Client: The target is a peptidoglycan-binding domain-containing protein from Aurantimonas.

Target sequence: MSPTLKERDESMDVYALQIVLGALGYCTSMDGTYGRMTTNAVSHFQEKHKLPMTGEADSRTARRIKLEIQERGRRLRSAALAAGQVA

Starting minibinder: MKELKEFFKLLGQLVKSAKTDPDEAKKDKKKLIDFVEKNKDVFESDDHKFVRKVVKALKEVDKKKLSDKEFMDKIEEAILEVVADILDKVFDQ

The predicted pose of the binder on its target:
């Protein structure tokens, strides 16, 4: 089980989460410190996906983030197939 | 370790530029590849396979002449793959 990441945490895991959020288009710092911007980005993700707006990256939130990454990947590959760019 | 932190810094720069600016994304991609190649021995372990995977994917983009849109789509594909791997390592889902 992964830990919950939350405000005031400092770690490479926080840095990694911030990069993931940035890849999904959320405005957050990318410095390994779970600050106000990271809390706000997680809260916005949670609100959009009808999760409790805790601002904390728990396992439920992480599972939904992974689903969003997978869905965007499917859309990107689907667009490439429609354009005849991949077999 | 300081090399992994620098890798994440460079990856974060690419993530940001890949949203809006193909010219900056090209520069950020090169910086990331060059850094990992310069520090290749540091990134050889199985714990850093995701680093080697994203660099391999980014180098494949360089092998073709692409429009800016095709380039940015290929960069986004590589980013999505590596962030999925990163998320799995952090949260072990």
């Amino acid at each position: 089980m992964s830990p919950t990441l939350k405000e005031r945490d400092e770690s490479m895991d926080v840095y990694a989460l911030q990069i993931v959020l940035g890849a999904l288009g959320y405005c957050t710092s990318m410095d390994g410190t779970y600050g106000r911007m990271t809390t706000n980005a997680v809260s916005h993700f949670q609100e959009k996906h009808k999760l409790p707006m805790t601002g904390e990256a728990d396992s439920r939130t992480a599972r939904r983030i992974k689903l969003e990454i997978q869905e965007r990947g499917r859309r990107l590959r689907s667009a490439a197939l429609a354009a005849g760019q991949v077999a | 370790m300081k090399e992994l932190k620098e890798f994440f810094k460079l990856l974060g720069q690419l993530v940001k530029s890949a949203k809006t600016d193909p010219d900056e994304a090209k520069k950020d991609k090169k910086k990331l590849i060059d850094f990992v190649e310069k520090n290749k021995d540091v990134f050889e372990s199985d714990d850093h396979k995701f680093v080697r995977k994203v660099v391999k994917a980014l180098k494949e983009v360089d092998k073709k002449k692409l429009s800016d849109k095709e380039f940015m789509d290929k960069i986004e594909e590589a980013i999505l793959e590596v962030v999925a791997d990163i998320l799995d390592k952090v949260f072990d889902q």

Consultant: The structures are all models, so every effect on binding described here is a prediction, not a measurement.

Client: The first step makes K5→Y and E76→K in the binder. What happens?

Consultant: Binding is expected to stay about the same. In helix 1, Y5 keeps the lysine's contacts with the target's M12 and Y15 and adds a hydrogen bond to the M12 backbone. In helix 4, however, position 76 nearly lets go of target L76, and binder K19 loses a backbone hydrogen bond to target A23. The starting design remains the parent.

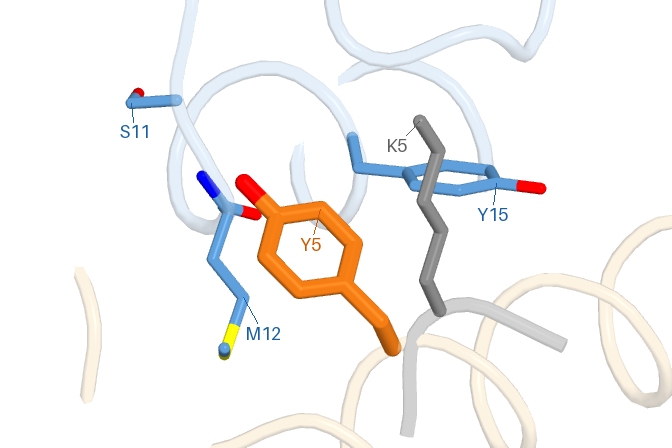
K5→Y is shown near target M12 and Y15, with the old side chain gray, the new one orange and target residues blue. Each close-up shows one of several predicted models, with close polar atoms joined by dashes; the text goes by what most predictions agree on, which may be fewer bonds.

Client: What about K5→Q, K19→V and E77→D?

Consultant: Together they are expected to hurt. Q5 gives up target Y15, and V19 loses the lysine's hydrogen bonds to the backbone of target G22 and A23, which valine's side chain cannot make. D77 trades target L76 for a salt bridge with R77, apparently too little compensation. The parent stays.

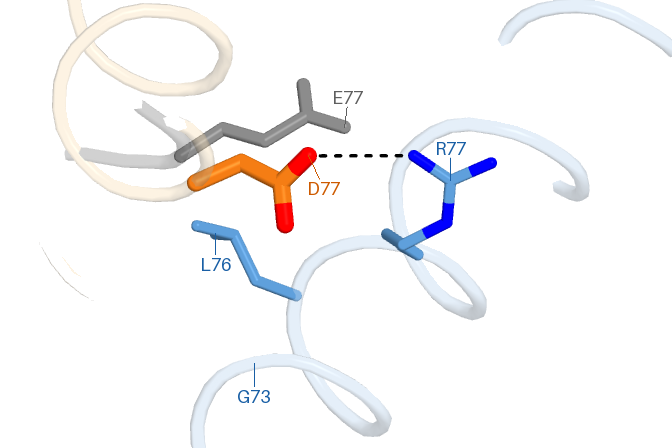
E77→D is shown with target L76 and R77.

Client: And E76→I with L80→E?

Consultant: This pair is also expected to hurt, and is dropped. I76 leaves target L76 and only grazes A23. E80 retains the leucine's contacts with target I69 and R72, reaches A23 and forms a salt bridge with R72. It also puts a charge against nonpolar I69, which may cost more than the bridge returns.

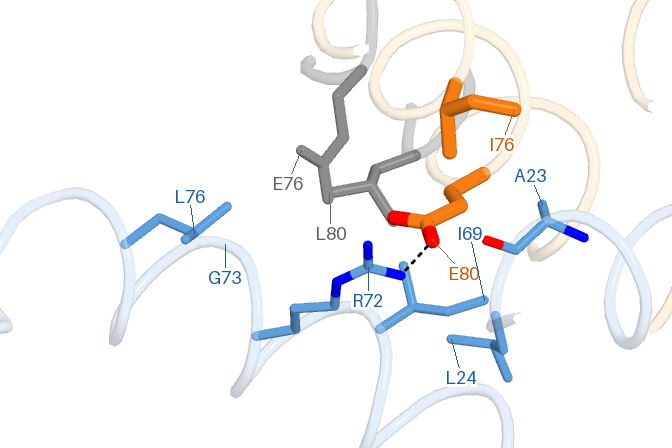
L80→E and E76→I are shown among target A23, I69, R72 and L76.

Client: How do Q13→N and A84→S fare?

Consultant: They are expected to help, and both enter the parent. Binder position 13 has no lasting contact with the target before or after. In helix 4, A84 brushes target I69, while S84 brushes K66 as well. Binder F91 actually loses a backbone hydrogen bond to target S2, so the contacts do not explain the gain.

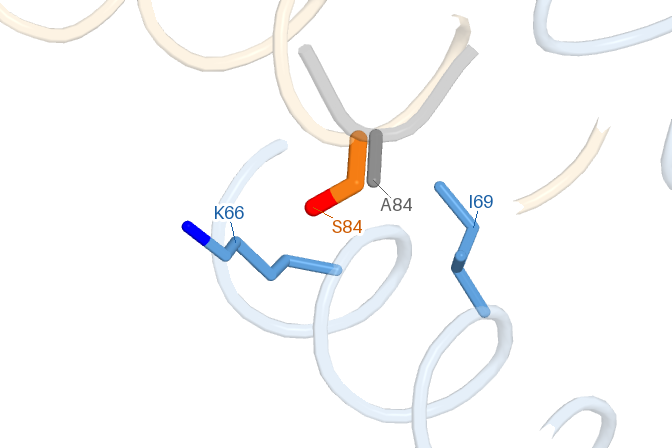
A84→S is shown beside target K66 and I69.

Client: What does M1→S do together with K5→Y?

Consultant: The step is expected to help, and both substitutions are kept. Neither residue at the binder's first position holds the target. Y5 lies against target M12 and Y15 as lysine does, plausibly offering them a broader nonpolar face. Binder F91 regains its bond to target S2 but leaves D58. Since K5→Y brings no net gain alongside E76→K, tyrosine cannot take sole credit.

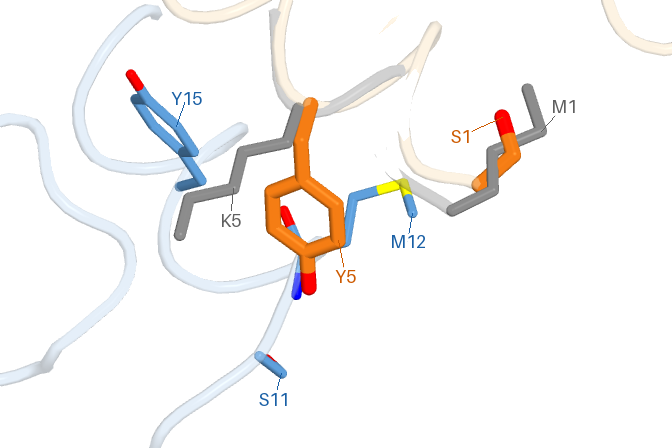
K5→Y and M1→S are shown with target M12 and Y15.

Client: Suppose we take L11→V and E76→F.

Consultant: Expect them to hurt badly. In helix 1, L11 rests on target I19, which the shorter valine hardly reaches, and binder L4 loses target M12. F76 simply keeps the glutamate's contact with target L76. Looser packing along helix 1 is a plausible cause, though the phenylalanine may contribute. Neither is kept.

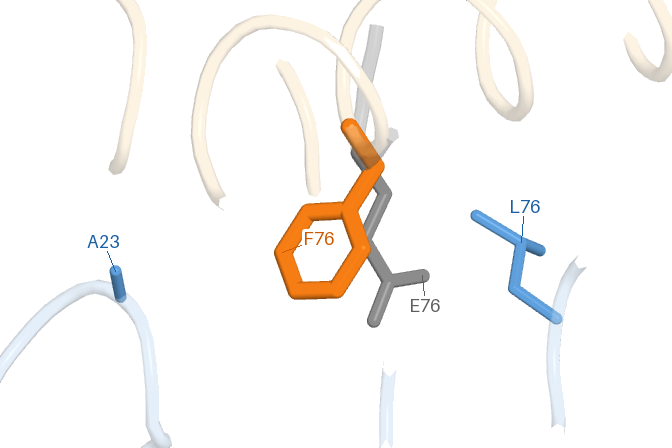
E76→F is shown with target A23 and L76.

Client: What comes of S1→Y and V83→F?

Consultant: They are expected to hurt a great deal, so the parent stands. Y1 just skims target M12. Binder V83 sits among target V20, A23 and I69, and phenylalanine adds I19. But binder S84 loses target K66, and binder L87 loses A62, suggesting that the ring is too bulky and disturbs the seating of helix 4.

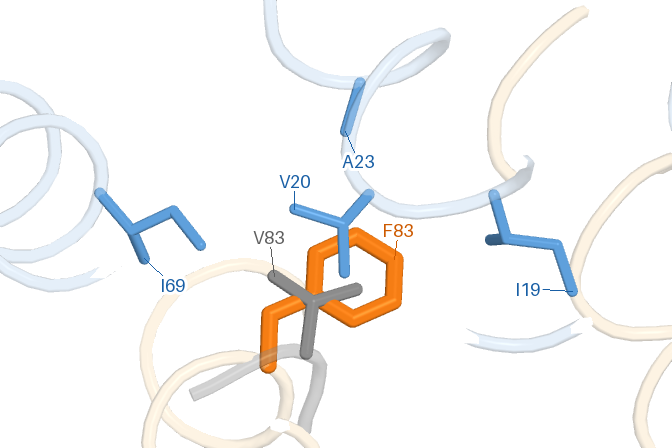
V83→F is shown among target I19, V20, A23 and I69.

Client: How about K74→T, D88→W and D92→T?

Consultant: This combination is expected to hurt severely and is set aside. Binder positions 74 and 92 lose only faint contacts. The clearest change is at 88, where aspartate forms a salt bridge with target K66. Tryptophan can lie against that lysine but cannot balance its charge, and binder S84 loses K66 too.

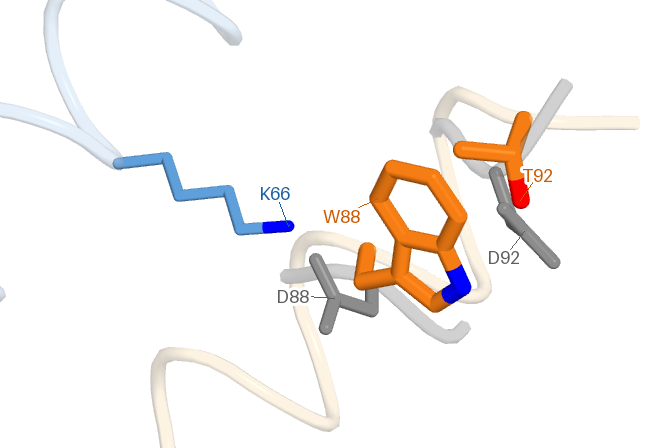
D88→W and D92→T are shown with target K66.

Client: And E70→S, L80→Y and V90→R?

Consultant: They are expected to hurt heavily, and none carries forward. S70 releases target Q85, but the others gain contacts. Y80 hydrogen-bonds to the backbone of target A23 and reaches L24. R90 forms a salt bridge with target D13 and bonds to the S2 and P3 backbone. Meanwhile binder V83 loses target A23 and I69, so the larger side chains may gain their contacts at the expense of central packing.

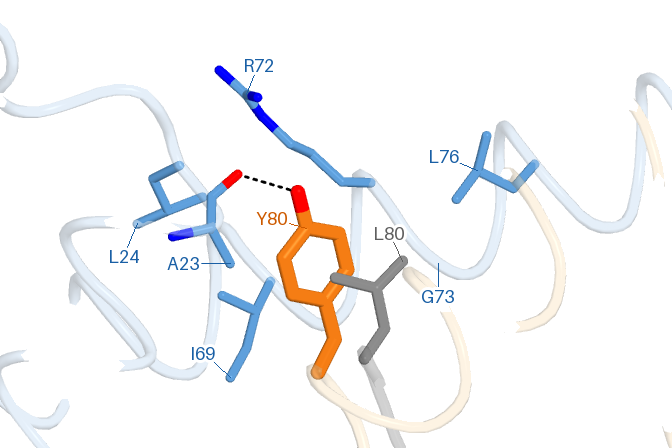
L80→Y is shown among target A23, L24, I69 and R72.

Client: What is the outlook for K19→Q, E70→Q and L87→M?

Consultant: Little change is expected, and the parent is retained. Q19 preserves the hydrogen bond to the backbone of target G22, so that bond needs no positive charge. Q70 loosens its contact with target Q85. M87 keeps target A62 and I65 and exchanges K66 for V20, consistent with a flexible nonpolar chain standing in for leucine.

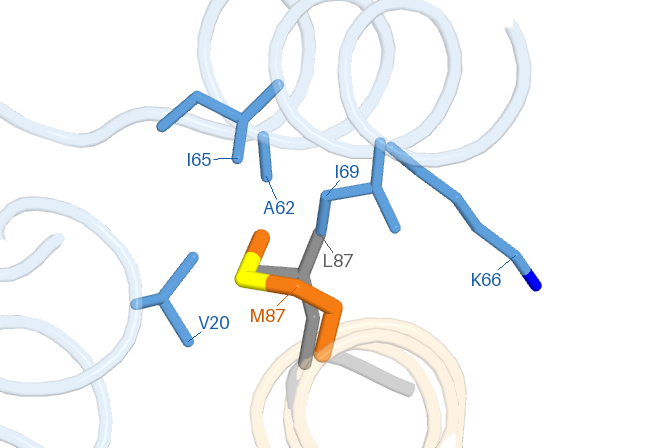
L87→M is shown with target V20, A62, I65 and K66.

Client: What if the step is E70→D, V83→L and V90→I?

Consultant: That is expected to hurt, and it is not adopted. D70 adds a hydrogen bond to target Q85, and I90 touches target D13 just as valine does. L83, though, keeps only V20 of the valine's three target partners, losing A23 and I69. As with phenylalanine, the site seems to fit a larger residue poorly.

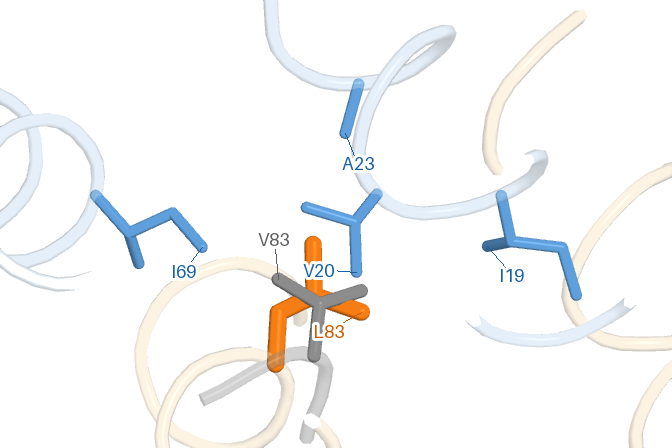
V83→L is shown among target V20, A23 and I69.

Client: Where do L87→R and D92→H leave us?

Consultant: With the same parent, because they are expected to hurt sharply. R87 keeps the leucine's contacts with target A62, I65 and K66 and bonds to the A62 backbone. Yet it brings a positive charge onto a largely nonpolar patch beside positive K66, a likely penalty. H92 gains a backbone hydrogen bond to target S2, but the substitution removes a negative charge.

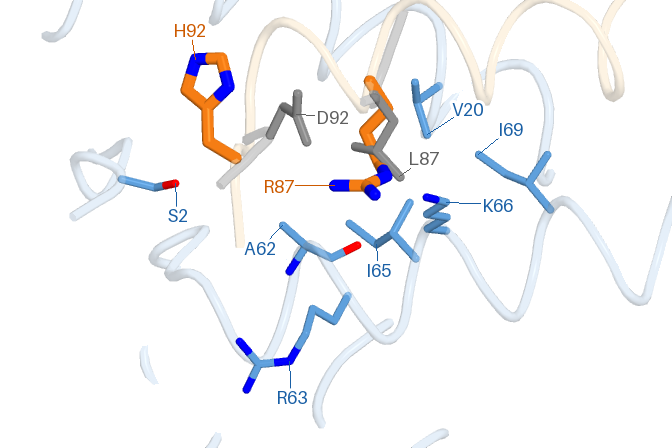
L87→R and D92→H are shown with target S2, A62, I65 and K66.

Client: What do K9→R, V54→F and I86→M do?

Consultant: These are expected to help, and all three join the parent. R9 keeps its backbone hydrogen bond to target Y15, and position 54, in helix 3, has no stable target contact either way. M86 extends the isoleucine's packing on target A16 to I19. That added nonpolar contact is a reasonable explanation, although no variant separates it from the other two substitutions.

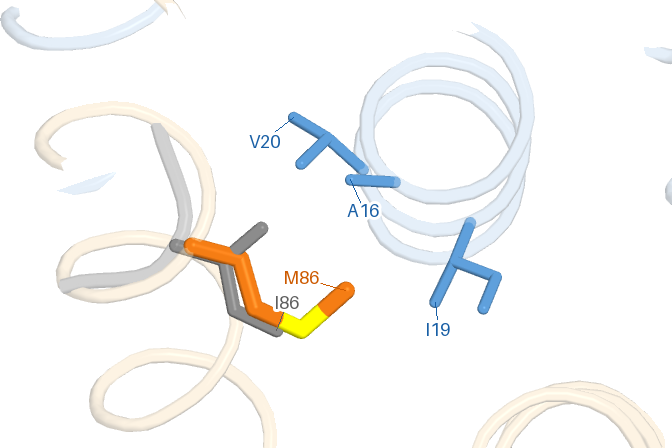
I86→M is shown with target A16 and I19.

Client: And L4→Y with D73→R?

Consultant: They are expected to make little difference, so neither is taken up. Y4 rests on target M12, as leucine does. R73 keeps target L76, reaches A80 and hydrogen-bonds to Q85. These extra contacts lie toward the target's C-terminal end, where exposure to water may limit their value.

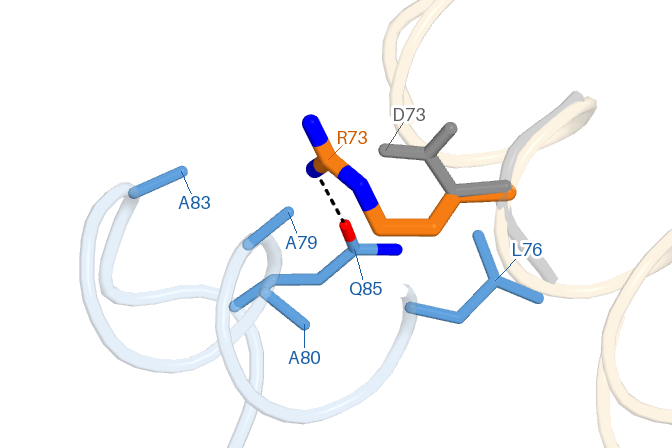
D73→R is shown with target L76, A80 and Q85.

Client: How does the binder respond to E77→P and L80→K?

Consultant: The pair is expected to hurt greatly and is discarded. The model cannot place this binder reliably, so its new contacts are unknown. In the parent, E77 forms a salt bridge with target R77, and L80 packs against target I69 and R72. Proline could disrupt helix 4, while lysine would put a like charge near R72.

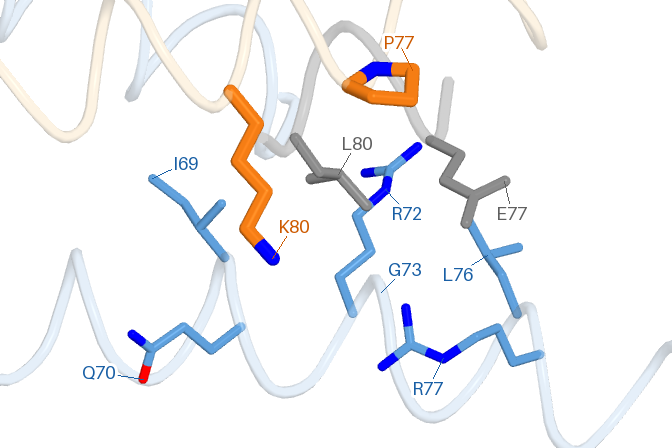
L80→K and E77→P are shown with target I69, R72 and R77.

Client: What about E76→K with F91→I?

Consultant: Predicted binding is essentially unchanged, and so is the parent. K76 again makes only glancing contact with target L76. F91 touches target P3, L5, A57 and A62, whereas I91 keeps just A62. The ring's broad reach therefore seems dispensable here, unless something else in the step compensates.

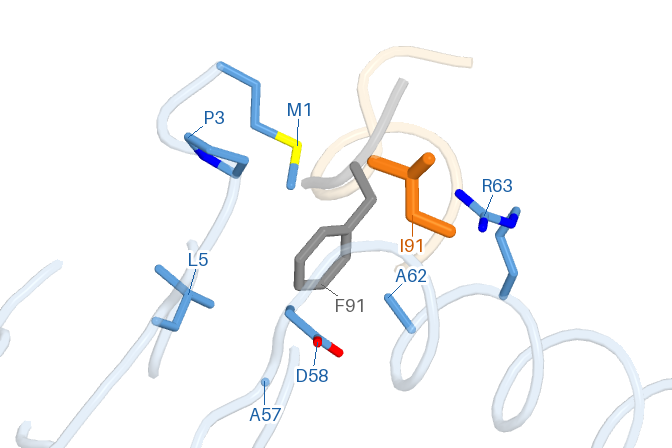
F91→I is shown among target P3, L5, A57 and A62.

Client: And L87→Y with D88→R?

Consultant: They are expected to hurt substantially, and neither is retained. Y87 adds target V20, A62 and I69 to the leucine's I65 and K66, but binder L80 loses I69, hinting at crowding. R88 abandons the salt bridge with target K66. Binder D92 picks up that lysine instead, without rescuing the design.

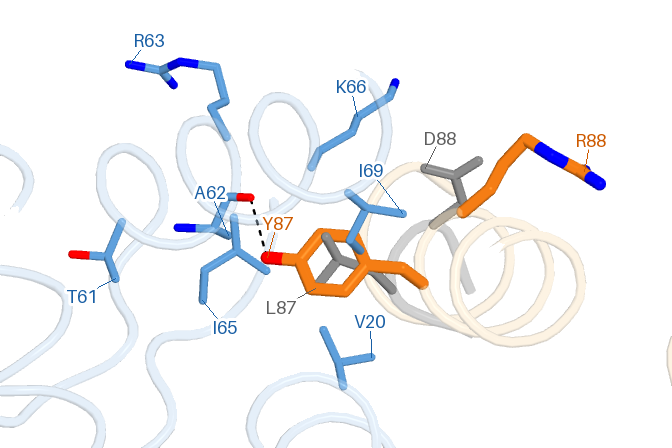
L87→Y and D88→R are shown with target V20, A62, I65, K66 and I69.

Client: Which design comes out best overall?

Consultant: The parent carrying M1→S, K5→Y, K9→R, Q13→N, V54→F, A84→S and I86→M. It is expected to bind far better than the start, and its interface is modeled with confidence.

Its sequence is: SKELYEFFRLLGNLVKSAKTDPDEAKKDKKKLIDFVEKNKDVFESDDHKFVRKFVKALKEVDKKKLSDKEFMDKIEEAILEVVSDMLDKVFDQ

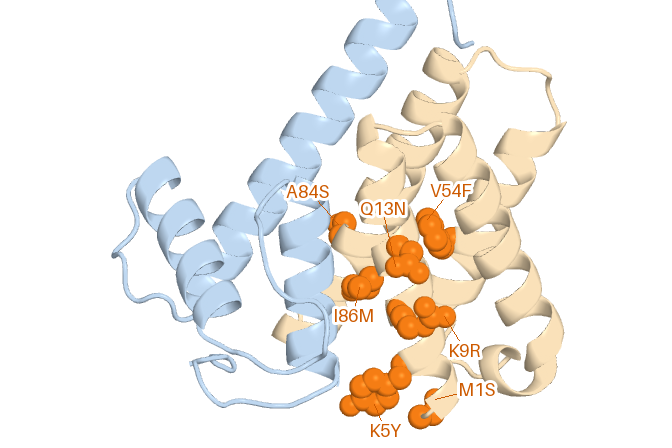
The whole final complex is shown with the target pale blue, the binder pale orange and the side chains that differ from the start as orange spheres.

Client: What does this target want from a binder?

Consultant: The predictions favor two helices with well-fitted nonpolar faces, though the grouped substitutions make each position's preference an inference. On binder helix 1, L4, Y5, F8, L11 and V15 cover the target from M12 to A23. F8 and V15 are never varied, and L11 seems to need its length. Binder position 19 suits a long hydrogen-bond donor, such as lysine or glutamine.

On binder helix 4, the models favor leucine at 80 against target I69, compact valine at 83 among target V20, A23 and I69, methionine at 86 over target A16 and I19, and leucine or methionine at 87 against target I65. Acidic residues at binder 88 and 77 complement target K66 and R77. Binder positions 4, 73 and 91 appear more tolerant.

The predictions argue against charges or large rings at binder 80 and 87, extra bulk at 83, proline within helix 4 and loss of the acid at 88. They favor preserving the central fit over adding contacts at its expense.